Q: What chemical problem does this site pose?

A: The target, a CRM domain-containing protein from Thermoprotei, offers a mostly helical surface where greasy side chains lie among acids and bases. A binder has to cover the former while accommodating the latter. The structures and binding changes discussed here are all computed, not measured.

Q: The target sequence is: MSSSVFQRKDIPVVNIGKKGLDEAVLEEIKNVLKARGIVKVKLLKNFREAYGLSPEEAAVVLSQRLSAEIVGVRGFVIVLKKTIRGH

The starting nanobody, our first incumbent, is: EVQLVESGGGLVQAGGSLRLSCAASGFTKRILLMTWYRQAPGKEREWVAAISEEGVSDYADSVKGRFTISRDNSKNTVYLQMNSLKPEDTAVYYCNVVEKLTPRRARRYWGQGTQVTVSS

This is the structural model for those sequences.
């Protein structure tokens, strides 16, 4: 797991808060992945307290819902990247 | 009634293997995740591996390459194949299921745990 990805400032960030894993949040993340290929998803305190998923669990759920690869998890930040398919 | 029935724990020598099973029944809503956690004496419970309903999985760094999580959707059962076991893998292993209630809330169910002891 590369720690350098978490230090990159050019990766777009999407927050998940009290709305949880609703369709609007998932669509926002999907659009960022489509446009930029990579995204940092930050799990805010209200999500963590209300939804009860660990960052590692949330990464697996998001990976499935977004068809995205898990690059890594550090603290409450998940890095996902677009799944690469051949042309 | 929701039930989680764990099995497969035991005593094994370092380098050996065990396969844990957790049969889940009685859920009426979508299961987001089936997960294994473990807790060693005097330590906090730690995440080991998780698998989503469509089979996406991930692992704690300490077990990657040695443990494999899988599920049998026809039996609603999750497995943890543990290879190359080390004494530091000694713990009570808990099956956990996360059921989606709403977009903002989930419900978590825990099994009673199964002891894994790895002797040197």
């Amino acid at each position: 797991m590369s720690s350098s990805v978490f230090q990159r400032k050019d990766i777009p960030v999407v927050n998940i808060g009290k709305k949880g894993l609703d369709e609007a949040v998932l669509e926002e993340i999907k659009n960022v992945l489509k446009a930029r290929g990579i995204v940092k998803v930050k799990l805010l305190k209200n999500f963590r307290e209300a939804y009860g998923l660990s960052p590692e669990e949330a990464a697996v759920v998001l990976s499935q819902r977004l068809s995205a690869e898990i690059v890594g998890v550090r603290g409450f930040v998940i890095v996902l990247k677009k799944t690469i398919r051949g042309h | 009634e929701v039930q989680l029935v764990e099995s497969g724990g035991g005593l094994v020598q370092a380098g050996g293997s065990l396969r844990l099973s957790c049969a889940a029944s009685g859920f009426t809503k979508r299961i987001l995740l089936m997960t294994w956690y473990r807790q060693a004496p005097g330590k906090e419970r730690e995440w080991v591996a998780a698998i989503s309903e469509e089979g996406v999985s991930d692992y704690a760094d300490s077990v990657k390459g040695r443990f494999t999580i899988s599920r049998d959707n026809s039996k609603n059962t999750v497995y943890l194949q543990m290879n190359s076991l080390k004494p530091e893998d000694t713990a009570v292993y808990y099956c956990n299921v996360v059921e989606k209630l709403t977009p903002r809330r989930a419900r978590r169910y825990w099994g009673q745990g199964t002891q894994v002891t790895v002797s040197s």

How should I read the positions?

A: Numbering is sequential along each chain, not by an antibody scheme. Mutations are always in the binder, and each step is made from and compared with the incumbent, the best design so far.

Q: R105 in CDR3 only grazes target A50 and Y51. Would the binder bind better or worse after R105G?

A: Neither; it should be similar, so the incumbent stays. Glycine grazes the same pair. Binder L32, Y37 and V98 lose some packing, but the arginine itself seems dispensable.

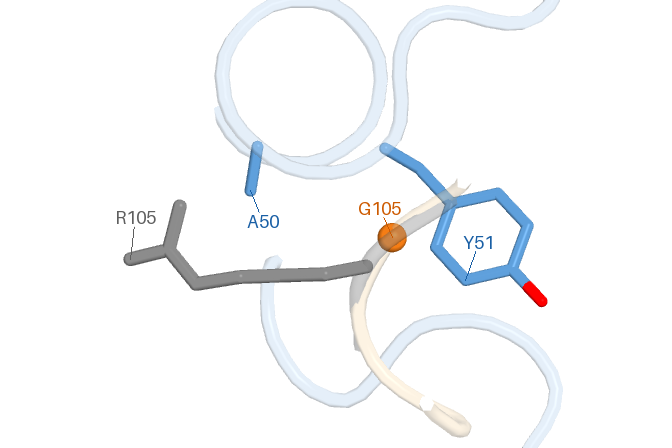
R105G near target A50 and Y51, with the old side chain gray, the new one orange and target residues blue. Here and below, any dashes link polar atoms that lie close in one sampled model; the discussion ignores those that don't recur across predictions.

Q: S57 in CDR2 brushes target V60. In which direction does S57D push binding?

A: Nowhere, by prediction, and it is dropped. The aspartate finds no steady partner, and binder L33 slips off target V61. Position 57 looks peripheral.

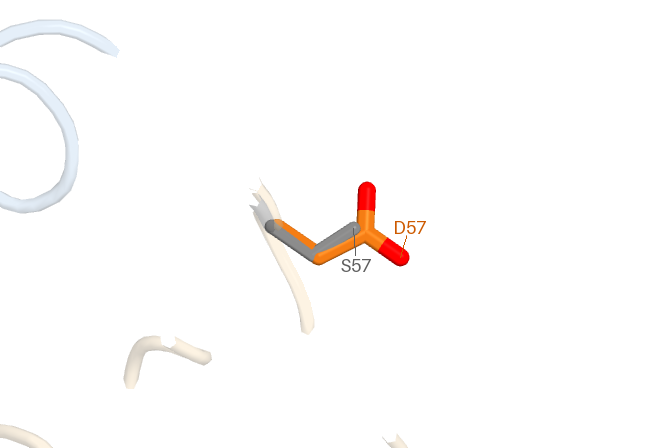
S57D, with no target residue close enough to draw.

Q: T35 in CDR1 grazes target E57, and D58 in CDR2 rests against target I70. Do T35I and D58Q weaken or strengthen the grip?

A: Neither; the modelled grip is essentially unchanged, and the incumbent stays. I35 packs on E57, while Q58 only skims the target. In the binder framework, W47 gains packing and a hydrogen bond with E57 as Y37 loses packing there. The exchanges may cancel.

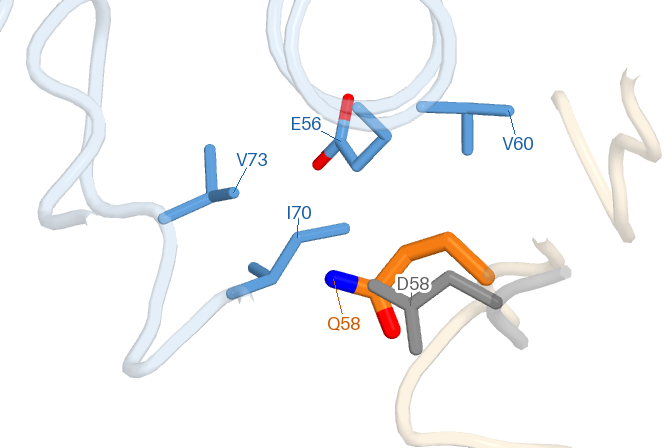
D58Q with target E56, V60, I70 and V73.

Q: In CDR3, K100 sits near the like-charged target R65, and R104 lies against target K18 and K19. Would K100L with R104S be worth keeping?

A: Not especially; predicted binding barely changes. L100 packs on target Y51 and binder A106 gains a backbone hydrogen bond to target A50, but S104 makes only glancing contact. Binder R30 now approaches R65, so repulsion probably persists.

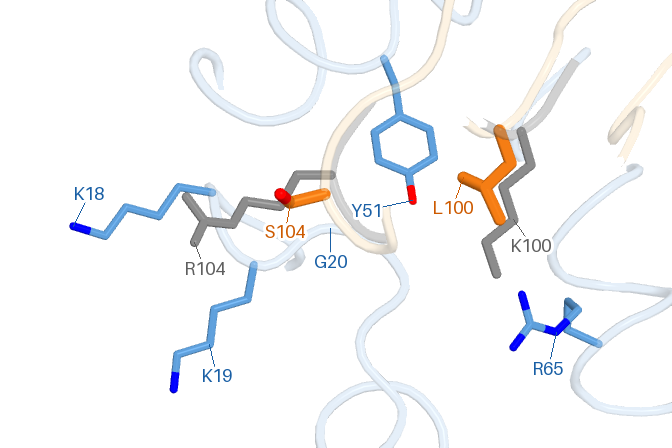
K100L and R104S with target K18, K19, G20, Y51 and R65.

Q: L33 in CDR1 packs on target E57, V60 and V61. Is L33K with R104M, again replacing the arginine beside the target lysines, expected to enhance or reduce affinity?

A: It is expected to reduce it greatly, and the pair is rejected. No reliable complex emerges. Burying a charge against two valines is a plausible cause, though the mutations are not separated.

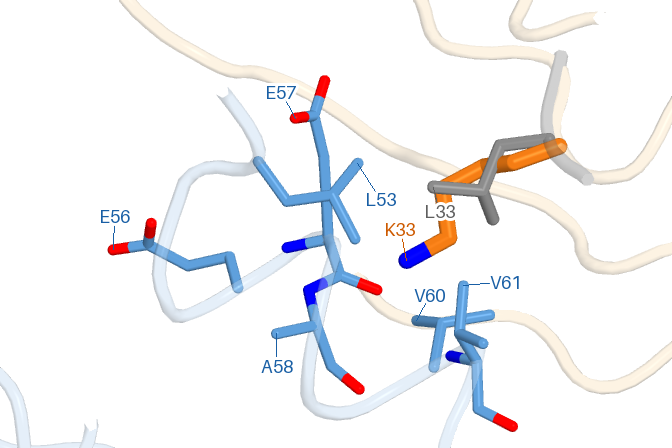
L33K laid onto the incumbent's pose, with target L53, E56, E57, A58, V60 and V61.

Q: Back at R105, on the fringe of target A50 and Y51, is the R105K variant a stronger binder?

A: No, it is predicted to bind about as well, and is not kept. Lysine just brushes A50. As with glycine, little seems to depend on this side chain.

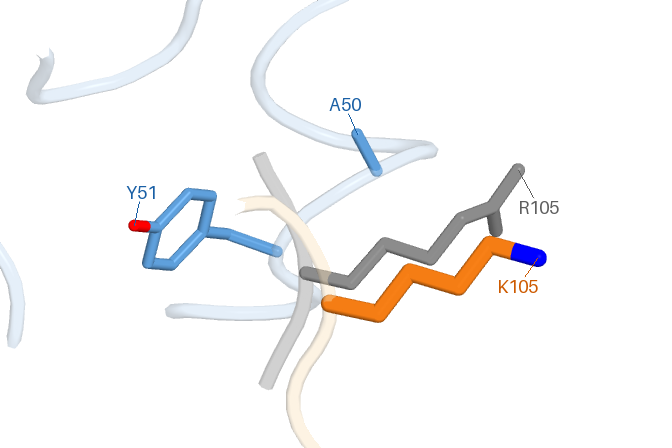
R105K with target A50 and Y51.

Q: L33 covers the target valines, and R104 meets the target lysines. Would binding be better or worse after L33D with R104E?

A: Far worse, according to the model, which cannot place this binder with confidence. The incumbent stays. An acid might suit the lysines, but D33 would face both greasy valines and the acidic target E57, making it the likelier culprit.

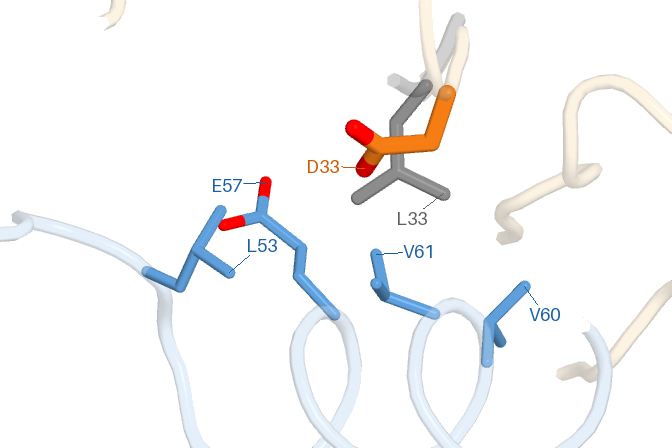
L33D laid onto the incumbent's pose, with target L53, E57, V60 and V61.

Q: L32 in CDR1 leans on target Y51. Which way does L32M push binding?

A: Computed binding stays put, as does the incumbent. Methionine packs on target V61 instead, while binder L33 loses that contact and Y37 loses packing on target E57. This looks like hydrophobic contact redistributed without a net gain.

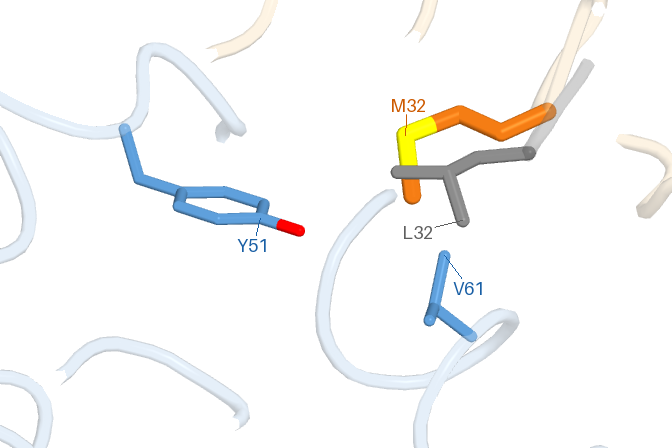
L32M with target Y51 and V61.

Q: S52 in CDR2 touches and hydrogen-bonds to target Q64. Does S52Y weaken or strengthen the grip?

A: It weakens the predicted grip severely, leaving no dependable pose, and is discarded. Serine sits close against the target helix, where an aromatic ring probably has no room.

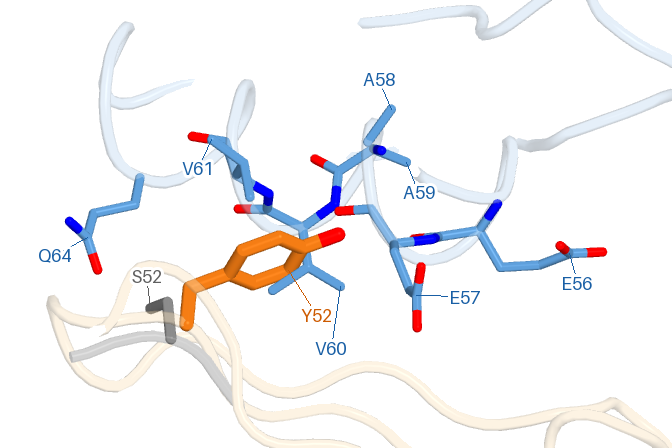
S52Y laid onto the incumbent's pose, with target E56, E57, A58, A59, V60, V61 and Q64.

Q: With S52 bonded to target Q64 and K100 near target R65, would S52A plus K100L be worth keeping?

A: Yes, predicted binding improves, and this becomes the incumbent. A52 gives up the hydrogen bond but still packs on Q64, which gains a bond to the backbone of binder G55. L100 meets target Y51, and binder A106 bonds to the target A50 backbone. Binder V56 leaves target V60, and R30 again approaches R65. A small residue at 52 and one fewer positive charge may both help, but neither mutation is tested alone.

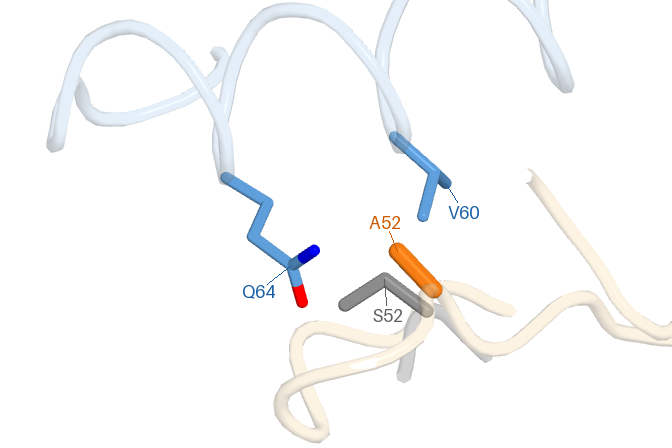
S52A with target V60 and Q64.

Q: L33 sits on target E57, V60 and V61, and V98 in CDR3 on target L53. Is L33F with V98I expected to enhance or reduce affinity?

A: A large reduction is expected, with no trustworthy pose, so both are dropped. Each adds bulk while staying hydrophobic, which suggests a tight fit at one or both positions.

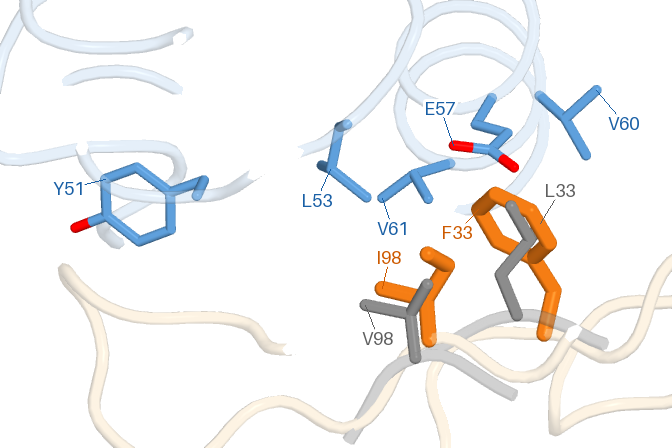
L33F and V98I laid onto the incumbent's pose, with target Y51, L53, E57, V60 and V61.

Q: R104 now lies against target K19, and R105 still skims target A50 and Y51. Is the variant with R104Y and R105G a stronger binder?

A: Yes, stronger in the prediction, and it takes over as incumbent. Y104 packs on target K18 and A50, and the G105 backbone hydrogen-bonds to Y51. Binder L32 and L100 leave Y51, and L32 reaches target L21, which loses its backbone bond to binder P103. Shedding positive charge beside lysines and adding a ring could explain the gain. R105G alone was neutral earlier, which points to the tyrosine, though in a different background.

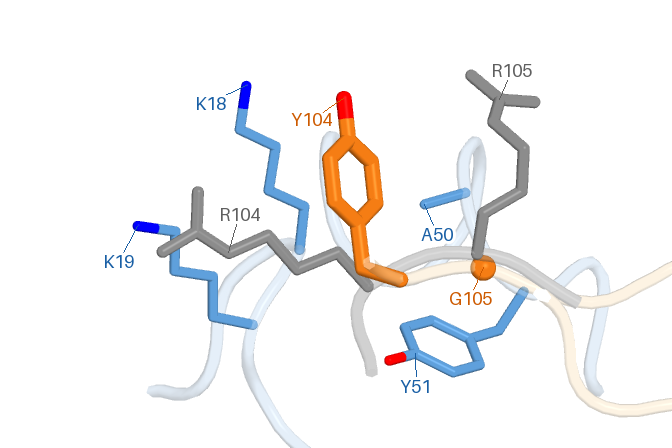
R104Y and R105G with target K18, K19, A50 and Y51.

Q: R30 in CDR1 sits close to target R65. Would binding be better or worse after R30E?

A: Better, the model says, and R30E joins the incumbent. The glutamate forms a salt bridge with R65. With only one mutation made, the likely reason is simple: repulsion becomes attraction.

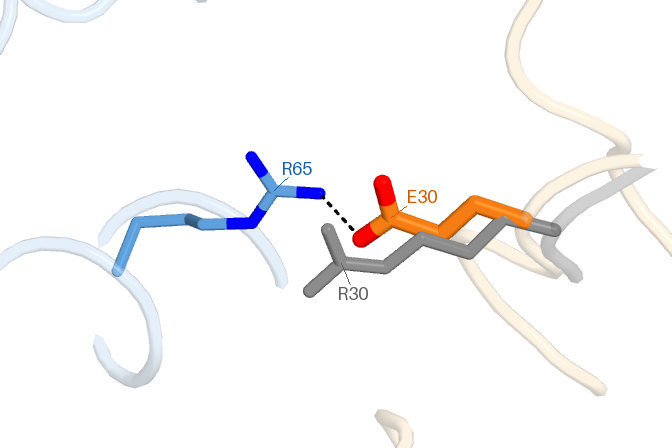
R30E with target R65.

Q: L33 still contacts target E57, V60 and V61. In which direction does L33G push binding?

A: Steeply downward in the prediction, with no credible complex, so leucine stays. This step isolates position 33. Glycine presumably leaves the valines uncovered and may loosen the loop. Together with the earlier substitutions, it suggests a need for both leucine's greasiness and its shape.

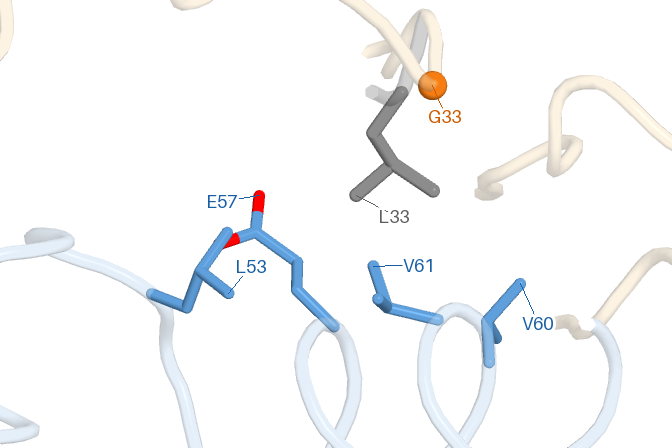
L33G laid onto the incumbent's pose, with target L53, E57, V60 and V61.

Q: E54 in CDR2 packs on target Q64 and bonds to it through the backbone. Does E54L weaken or strengthen the grip?

A: Neither; the computed grip holds steady, and the incumbent stays. Leucine keeps both contacts, probably because neither needs a charged side chain.

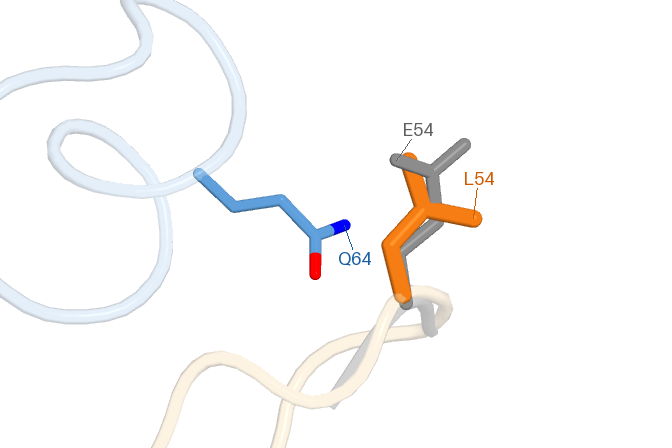
E54L with target Q64.

Q: D58 now only grazes target V60 and I70, while Y104 packs on target K18 and A50. Would D58T with Y104V be worth keeping?

A: No, predicted binding declines. T58 and binder V56 pack on V60, but V104 trades the tyrosine's partners for target Y51, and binder Y37 loses packing on target E57. Losing the ring's reach may be the cost, although D58T could contribute.

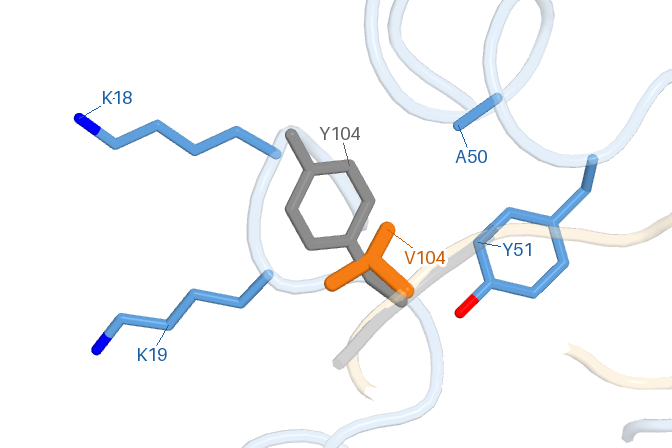
Y104V with target K18, K19, A50 and Y51.

Q: D58 skims target V60 and I70, and G105 in this incumbent only skims target A50 and Y51. Is D58N with G105A expected to enhance or reduce affinity?

A: It is expected to reduce it, and neither is kept. N58 packs on I70, A105 remains marginal, and binder T35 and P103 gain hydrogen bonds. However, binder Y104 shifts from target K18 and A50 to K19. Alanine may reshape the loop, but the pair cannot be disentangled.

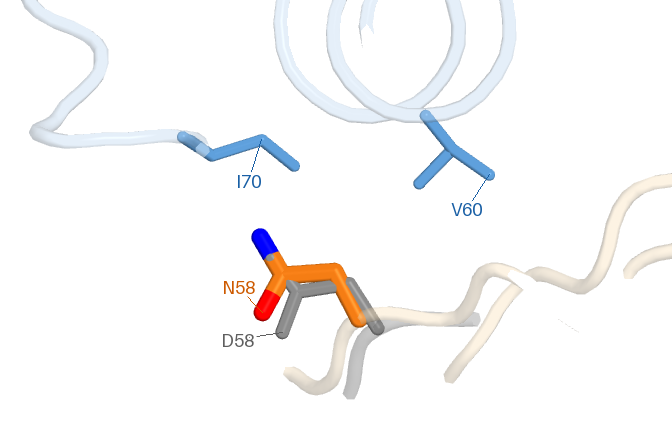
D58N with target V60 and I70.

Q: T35 now packs on target E57, with G105 at the edge of target A50 and Y51. Is the variant with T35Q and G105E a stronger binder?

A: No, it is modelled as weaker and set aside. Q35 adds a hydrogen bond to E57, binder P103 bonds to Y51, and E105 hardly engages. Meanwhile binder Y37 and W47 lose packing on E57, and L32 leaves target L21. Glutamine may crowd its neighbors, or the loop may miss its glycine.

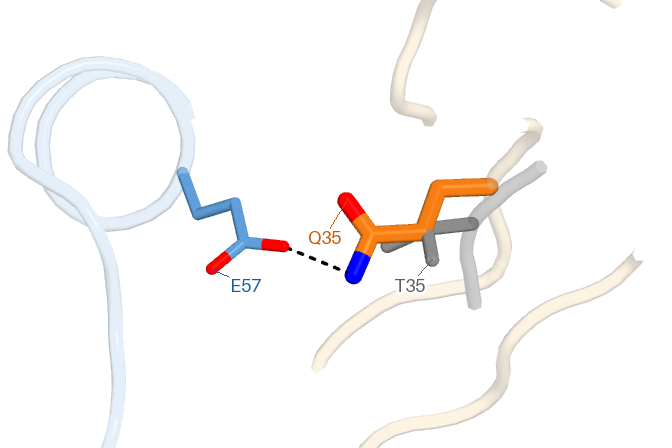
T35Q with target E57.

Q: G105 touches the target lightly, while R108 in CDR3 forms a salt bridge with target E57 and a hydrogen bond to the target G52 backbone. Would binding be better or worse after G105F with R108F?

A: Much worse by prediction, with no convincing pose, so the incumbent stays. Phenylalanine can make neither of R108's polar bonds, a likely cause, though bulk at 105 may also hurt.

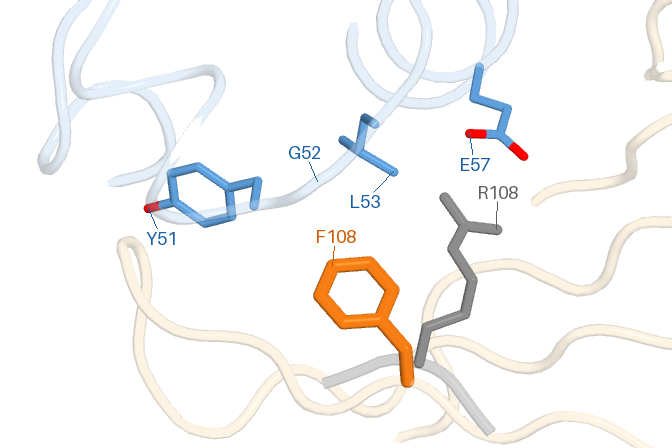
R108F laid onto the incumbent's pose, with target Y51, G52, L53 and E57.

Q: Which design comes out best overall?

A: The one carrying R30E, S52A, K100L, R104Y and R105G. It is predicted to bind far better than the start, with a confidently modelled interface.

Its sequence is: EVQLVESGGGLVQAGGSLRLSCAASGFTKEILLMTWYRQAPGKEREWVAAIAEEGVSDYADSVKGRFTISRDNSKNTVYLQMNSLKPEDTAVYYCNVVELLTPYGARRYWGQGTQVTVSS

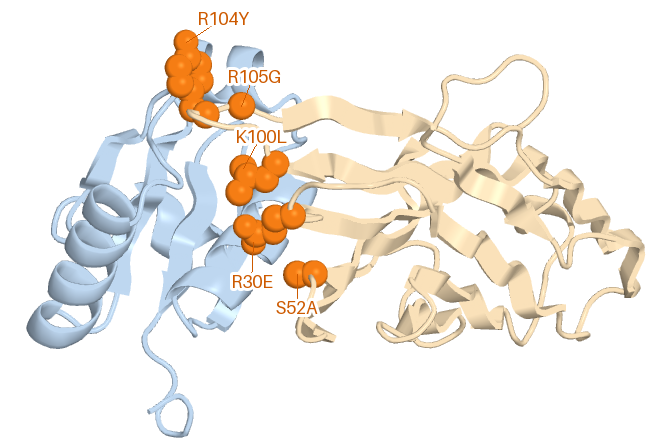
The final complex, with the target pale blue, the binder pale orange and side chains that differ from the start as orange spheres.

Q: What does this target want from a binder?

A: The predictions favor leucine at binder position 33 over target V60 and V61, with L32 and V98 covering nearby hydrophobic residues. Target E57 is surrounded by binder T35, Y37, W47 and the positive R108. Target Q64 suits a small residue at 52 and backbone hydrogen bonds from CDR2. Target R65 favors an acid at 30, and the best design has an uncharged leucine at 100. On evidence from paired mutations, tyrosine at 104 suits target K18 and A50, with glycine next to it.

The predictions argue against charge, extra bulk or a missing side chain at 33, a large ring at 52, positive charge facing the target's basic residues, and probably the loss of R108. Positions 54 and 57 tolerate the substitutions tried, and an added hydrogen bond does not by itself promise better predicted binding.